# Substitutions at the interface of a minibinder and a Leptospira VRR-NUC domain-containing protein

Target sequence, possibly a single domain of the protein: MKTNKSILRDPSEAQEQSALVHLLEVTYPNLKYRVGMESGKRNPLIAKKQGVSSGWSDFHFPYARNGKIGLWIELKKKGEKLFKADGITPKDKRIKNQIETGSFLVKQNHEFHFAFGAEEAFKIIRNYFKEERP

Starting minibinder, 64 residues: MERLKRLHEEYLEKLSSENAKEQTRKNFEKGVKRLEAIGSEEKRQKIVDKLEKKAEDYIKAEKQ

Structure prediction before any mutation:
Amino acid sequence: MKTNKSILRDPSEAQEQSALVHLLEVTYPNLKYRVGMESGKRNPLIAKKQGVSSGWSDFHFPYARNGKIGLWIELKKKGEKLFKADGITPKDKRIKNQIETGSFLVKQNHEFHFAFGAEEAFKIIRNYFKEERP
Amino acid sequence: MERLKRLHEEYLEKLSSENAKEQTRKNFEKGVKRLEAIGSEEKRQKIVDKLEKKAEDYIKAEKQ
Repeated sequence: MKTNKSILRDPSEAQEQSALVHLLEVTYPNLKYRVGMESGKRNPLIAKKQGVSSGWSDFHFPYARNGKIGLWIELKKKGEKLFKADGITPKDKRIKNQIETGSFLVKQNHEFHFAFGAEEAFKIIRNYFKEERP
Repeated sequence: MERLKRLHEEYLEKLSSENAKEQTRKNFEKGVKRLEAIGSEEKRQKIVDKLEKKAEDYIKAEKQ
């Protein structure tokens, strides 16, 4: 049975995204939010002409809370590496762009997080809405 | 080595995500242990110098 290691592997990013959407539907049935589509399979030249920017977060919650004007979450699978072994260099250009976009969002008075797995993302979202539910 | 550690702490302050800070801190600590295990001071210092320059470049980029 090749299967015990496969059964114990962490869920994919797509599986984590689906799990998070389910949690949000059950917990906040009237929540308004946007989930970004990954642009990695798109022709970069066409994507640029259509105004698609790289580095934007997977989830955006356009709610003013705690002095912030919105919450942005970049969802990653558990165990995803953001940095190379040196602990300084981003793993690749996609992650570098996500870090830079996150810094931009914080400067614009948004809240930004990487979240590794749906459970972690959900905790961040619950905390953002703890004083006033959507 | 101490300068590299200070630069890394400064780099951490530029990151906007606590989870990103946690991950880079873990990776960096592992890297420091590997550097401390290198028997050749010359080889260790060459790697440290390269990493310091990387950290400086990333810190500088965030200021602009």

The site on this VRR-NUC domain-containing protein centered on a target loop running from Glu80 to Pro90, which presented nonpolar Phe83 and Ile88, acidic Asp86 and exposed backbone groups. Beside it lay a helical stretch of the target, from Lys96 to Lys107, and a strand, from Phe112 to Phe116. The binder met this surface with its three helices and the loop between helices 1 and 2.

All structures and outcomes were computed, by comparing predicted interfaces, and none was measured. Each design was made from, and compared with, the best design up to that point, called the baseline.

## Contacts along the target loop

The first design carried L51R, in binder helix 3, where leucine had rested against target Asp86. Predicted binding was essentially unchanged, and the starting design remained the baseline. Arginine also lay against target Asp86, but formed no salt bridge despite its opposite charge, which may explain the lack of benefit. Elsewhere, the backbone of binder Glu62 gained a hydrogen bond to target Lys107, while binder Tyr11 lost its bond to the backbone of target Ile88.

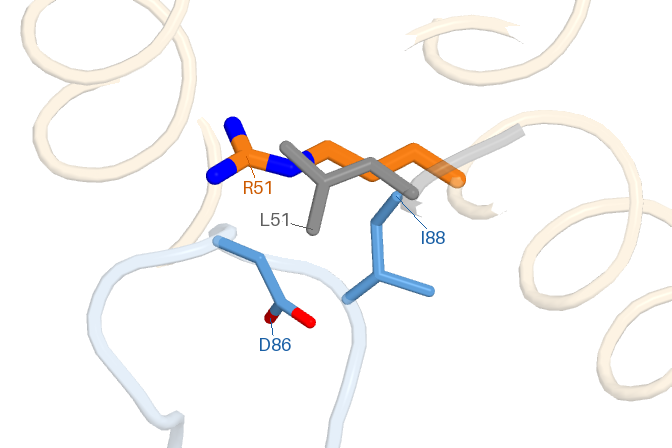
L51R beside target Asp86 and Ile88, with the old side chain in gray, the new one in orange and target residues in blue. Throughout, dashed lines are the polar contacts of just the one model drawn; the text follows the consensus of the predictions, so the two can differ.

Y58I replaced a helix 3 tyrosine that had spread across target Ile88, Thr89, Pro90 and Lys96. This design was predicted to bind worse and was set aside. It could not be placed reliably on the target, so its contacts were unknown. A short, branched side chain probably could not cover the surface spanned by the flat ring.

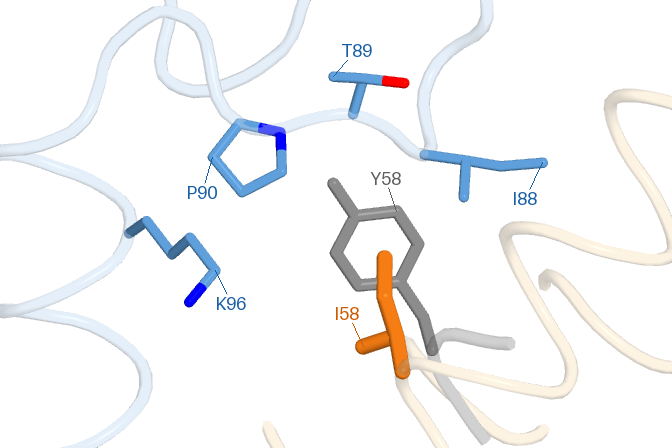
Y58I with target Ile88, Thr89, Pro90 and Lys96.

In helix 2, F28Q altered a phenylalanine that had only grazed target Asp86 and Gly87. The modelled interaction became much weaker, and phenylalanine was retained. No dependable bound arrangement emerged. The original contacts were too light to explain such a loss, but the position may have needed a nonpolar side chain to support the binder's own fold.

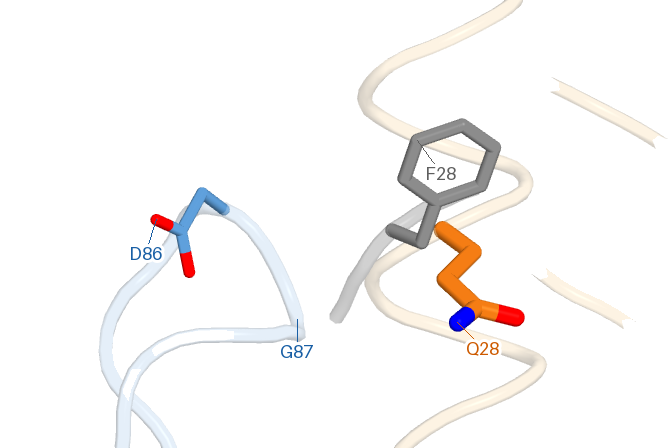
F28Q near target Asp86 and Gly87.

Y11F removed the hydroxyl from a helix 1 tyrosine that had contacted target Phe83 and Ile88 and hydrogen-bonded to the latter's backbone. By the model, the design was about as likely to bind as the baseline, which stood. Phenylalanine gave up the hydrogen bond but preserved the ring contacts, and binder Thr24 settled against target Gly87. The hydroxyl thus appeared dispensable.

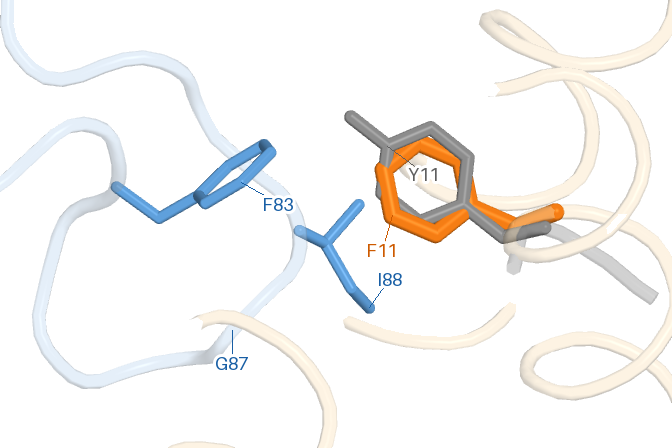
Y11F with target Phe83, Gly87 and Ile88.

## The face of the target helix

Near the end of helix 3, E62L replaced a glutamate that had brushed target Glu100, Ser103 and Lys107. The design was predicted to bind far better and became the baseline. Leucine lay against target Ile99 and Glu100, while its backbone hydrogen-bonded to target Ser103 and Lys107. The backbone of binder Lys63 also bonded to target Lys107, and binder Leu51 reached target Ile88. The gain plausibly came from covering nonpolar helix surface while removing a negative charge next to target Glu100.

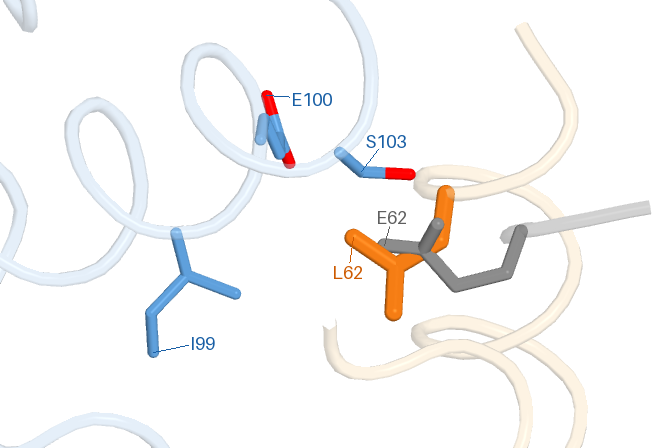
E62L beside target Ile99, Glu100 and Ser103.

S16A changed a serine in the binder loop that had touched target Val106. The modelled interaction grew stronger, and the substitution was carried forward. Alanine contacted target Gly102 as well as Val106. Target Ser103 gained a hydrogen bond to the backbone of binder Lys14 and lost the one to binder Leu62. Because glycine leaves a shallow hollow on a helix surface, a compact nonpolar residue probably suited this spot better than a hydroxyl did.

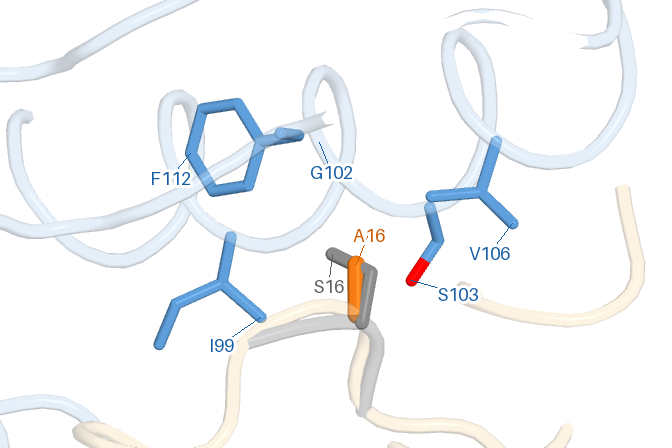
S16A among target Ile99, Gly102, Ser103, Val106 and Phe112.

## Around target Phe83, Asp86 and Ile88

F28Y/Y58L altered binder Phe28, which now contacted target Ile88, together with binder Tyr58, which covered target Ile88, Thr89, Pro90 and Lys96. The pair made binding much less likely by the model and was dropped. Binder Tyr28 merely skimmed target Gly87, and binder Leu58 held only target Ile88 and Pro90. Binder Lys14, Leu15 and Ala55 also lost their respective contacts with target Ser103, Phe83 and Ile88. Added polarity at position 28 and reduced coverage at position 58 were both plausible causes, and they could not be separated.

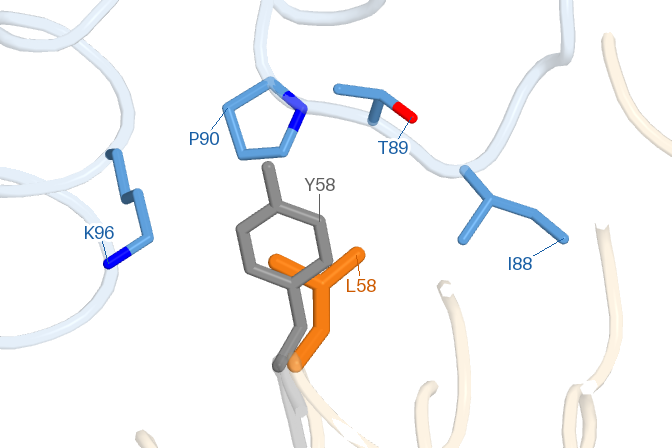
Y58L with target Ile88, Thr89, Pro90 and Lys96.

In the binder loop, L15I exchanged a leucine lying against target Phe83 for its isomer. The modelled interaction held steady, so the baseline kept leucine. Isoleucine still touched target Phe83, which lost contact with binder Ala20 but gained a backbone hydrogen bond to binder Asn27. Either branching pattern seemed able to supply nonpolar surface to the ring.

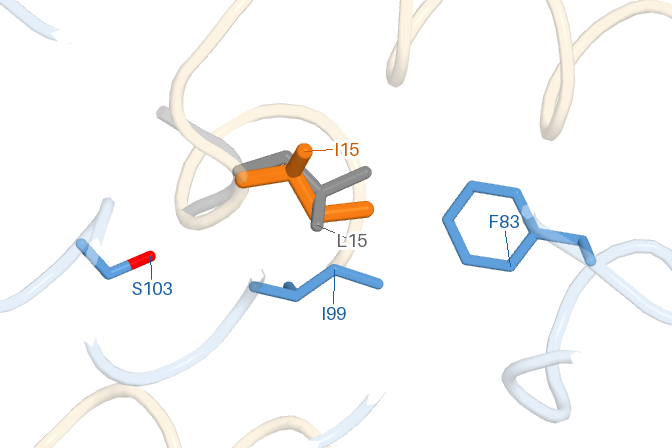
L15I near target Phe83, Ile99 and Ser103.

The next design was Y11T/Q23W. Binder Tyr11 had engaged target Phe83 and Ile88, while binder Gln23 had hydrogen-bonded to the backbone of target Glu80 and Leu82 and leaned on Leu82 and Phe83. Predicted binding was far worse, and neither substitution was kept. The binder's placement became uncertain. Threonine lacked an aromatic surface, and bulky tryptophan was unlikely to reproduce the amide's hydrogen bonds, so either could have been responsible.

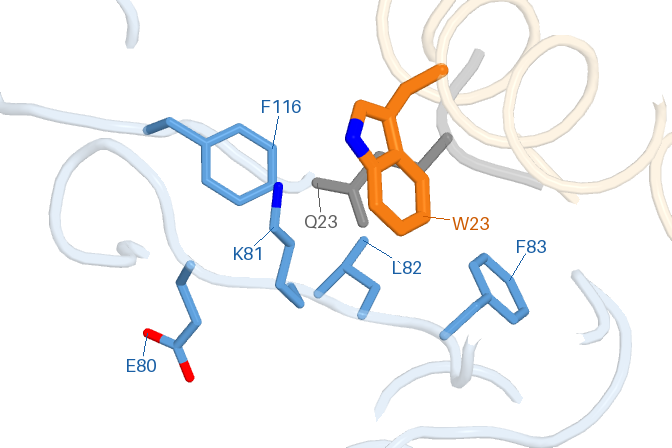
Q23W, with the variant superimposed on the earlier design's pose, beside target Glu80, Lys81, Leu82, Phe83 and Phe116.

G31E added a side chain in helix 2, where glycine had made no consistent contact with the target. The design was more likely to bind, by the model, and took over as the baseline. Glutamate lay against target Asp86, and binder Asn27 gained a hydrogen bond to the backbone of target Phe83. Attraction between two acidic residues could not explain this result. More probably, replacing flexible glycine steadied the helix and added some contact surface.

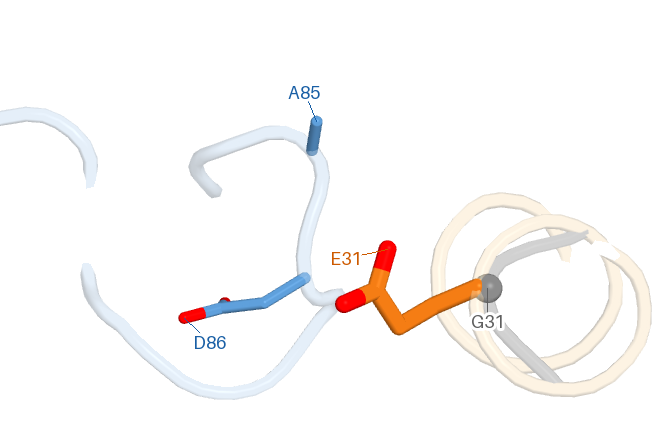
G31E beside target Ala85 and Asp86.

## The target strand and binder helix 3

S17T added a methyl group to a loop serine that had sat against target Phe112 and Phe114 and hydrogen-bonded to the Phe114 backbone. The modelled interaction weakened sharply, and serine stayed. Threonine touched target Phe112 and His113 but lost both the packing and the hydrogen bond at Phe114. Its branch may have kept the hydroxyl from approaching the strand in a tight space.

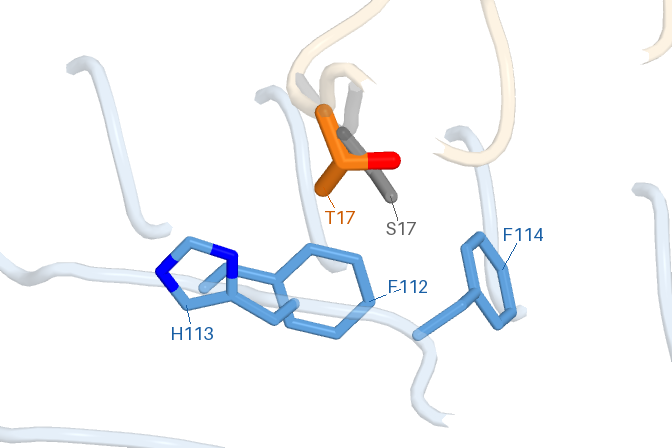
S17T with target Phe112, His113 and Phe114.

Y58W enlarged the helix 3 ring that had covered target Ile88, Thr89, Pro90 and Lys96. This design was predicted to bind much worse and was not adopted. Tryptophan retained target Pro90 and Lys96 and reached Glu100, but left Ile88 and Thr89. Binder Ser17 also ceased to rest against target Phe114. Aromatic character alone was apparently insufficient, and the results with isoleucine and leucine were likewise consistent with a need for tyrosine's size and shape.

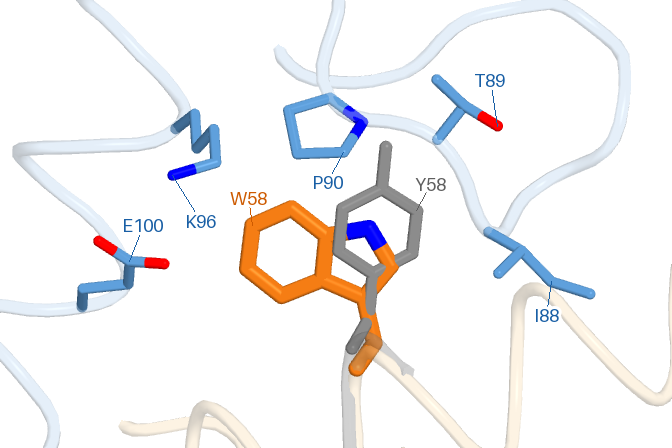
Y58W among target Ile88, Thr89, Pro90, Lys96 and Glu100.

S17Y/L51N changed both the serine at target Phe112 and Phe114 and the leucine at target Asp86 and Ile88. By the model, binding became far less likely, and the baseline was unchanged. The complex was too uncertain for contacts to be assigned. Tyrosine may have crowded the strand, and asparagine may have removed nonpolar cover from the target loop, but neither effect was isolated.

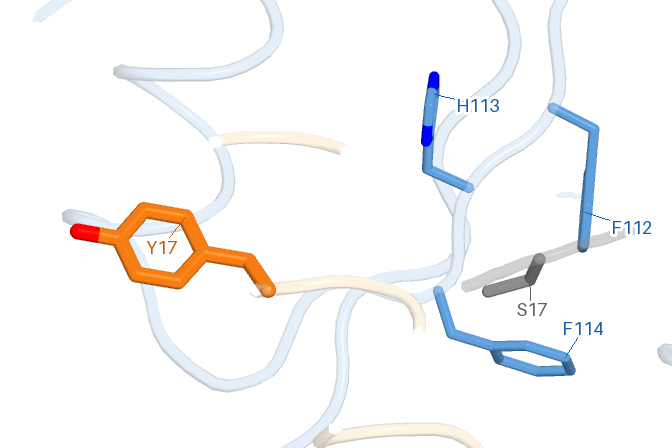
S17Y, with the variant overlaid on the earlier design's pose, beside target Phe112, His113 and Phe114.

## The binder loop and its flanking helices

F28V put a smaller nonpolar residue in place of the ring that had contacted target Ile88. Predicted binding was about the same, and the baseline kept phenylalanine. Valine met target Gly87, as did binder Asn27, which lost its hydrogen bond to the backbone of target Phe83. Set beside the glutamine and tyrosine designs, this suggested that nonpolar character mattered more here than a ring.

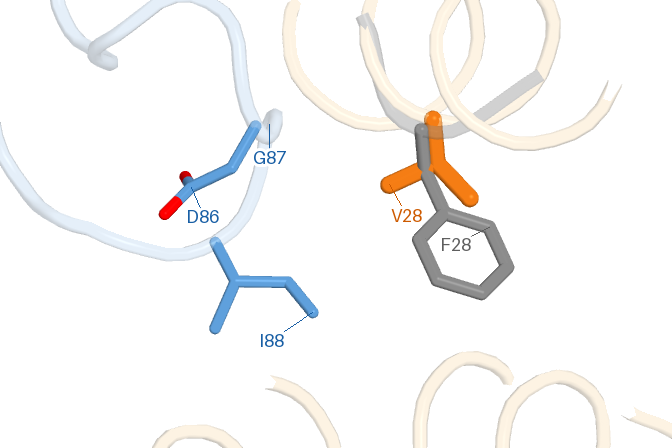
F28V near target Asp86, Gly87 and Ile88.

A16P/T24A combined substitutions in the loop and helix 2. Binder Ala16 had touched target Gly102 and Val106, and binder Thr24 had contacted target Phe83 and hydrogen-bonded to the backbone of target Gly87. The design was predicted to bind better and became the baseline. Proline left target Val106 and nestled among Ile99, Gly102, Ser103 and Phe112, while binder Ala24 kept only the contact with target Phe83.

Elsewhere, binder His8 gained contact with target Ile88 and a hydrogen bond to the Gly87 backbone, and binder Arg34 bonded to the backbone of target Ala85. Binder Lys14 lost its bond to target Ser103, and binder Ser17 and Phe28 lost their packing against target Phe114 and Ile88, respectively. Proline may have filled the hollow more fully and stiffened the loop, while alanine may have favored the helix, but the gain could be assigned only to the pair.

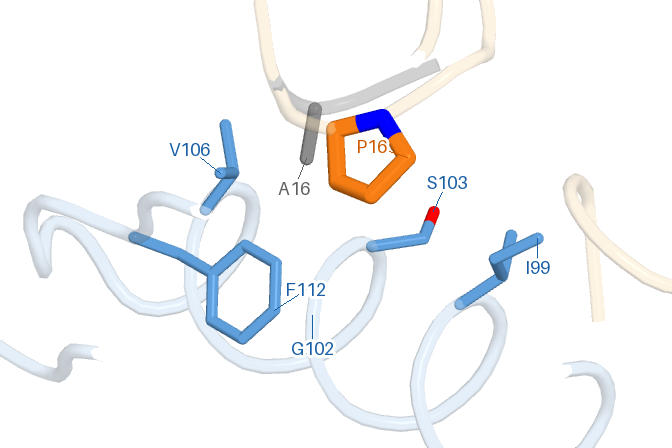
A16P among target Ile99, Gly102, Ser103, Val106 and Phe112.

In helix 1, L4V/K14T altered residues that had made only glancing contact with target Ile88 and Ser103, respectively. The modelled interaction was little changed, and neither substitution was carried forward. Valine had no persistent target contact, and threonine still just reached target Ser103. Binder Arg34 lost its bond to target Ala85, and binder Ala55 its contact with target Ile88. Both substituted positions appeared peripheral to the interface.

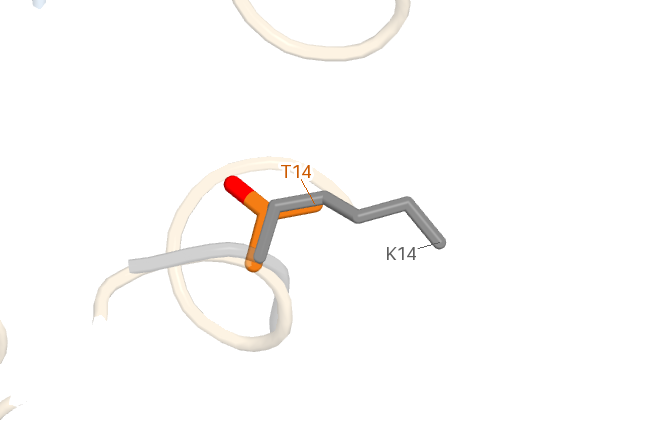
K14T, with no target residue near enough to be drawn.

## The interface as a whole

The best design overall came from A16P/T24A and differed from the start by S16P/T24A/G31E/E62L. It was predicted to bind far better than the starting design, and its interface was modelled with confidence.

Final sequence: MERLKRLHEEYLEKLPSENAKEQARKNFEKEVKRLEAIGSEEKRQKIVDKLEKKAEDYIKALKQ

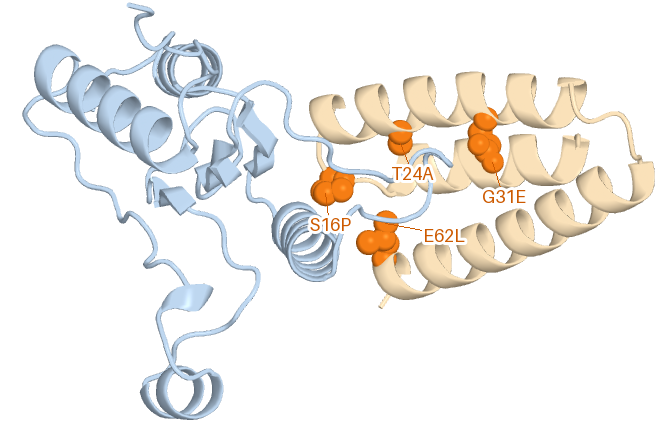
The whole final complex, with the target in pale blue, the binder in pale orange and side chains that differ from the start as orange spheres.

Against the target helix, the predictions favored nonpolar residues: leucine at binder position 62, and alanine or proline at position 16, the latter tested only alongside alanine at position 24. At the target strand they favored a small, unbranched serine at binder position 17, able to reach the backbone of target Phe114. Binder Asn19, which was never varied, bonded to the same backbone and to target Glu120.

Around the target loop, the predictions favored tyrosine at binder position 58, glutamate over glycine at 31, and a nonpolar residue at 28. Tyrosine or phenylalanine served at position 11, leucine or isoleucine at 15, and leucine or arginine at 51, while the amides of binder Gln23 and Asn27 supplied hydrogen bonds to the target backbone. The changes to avoid, by the model, were a branched or bulky residue at 17, a polar residue at 28, and an aliphatic side chain or larger ring at 58. Replacing the ring at 11 and the amide at 23 together was also strongly disfavored.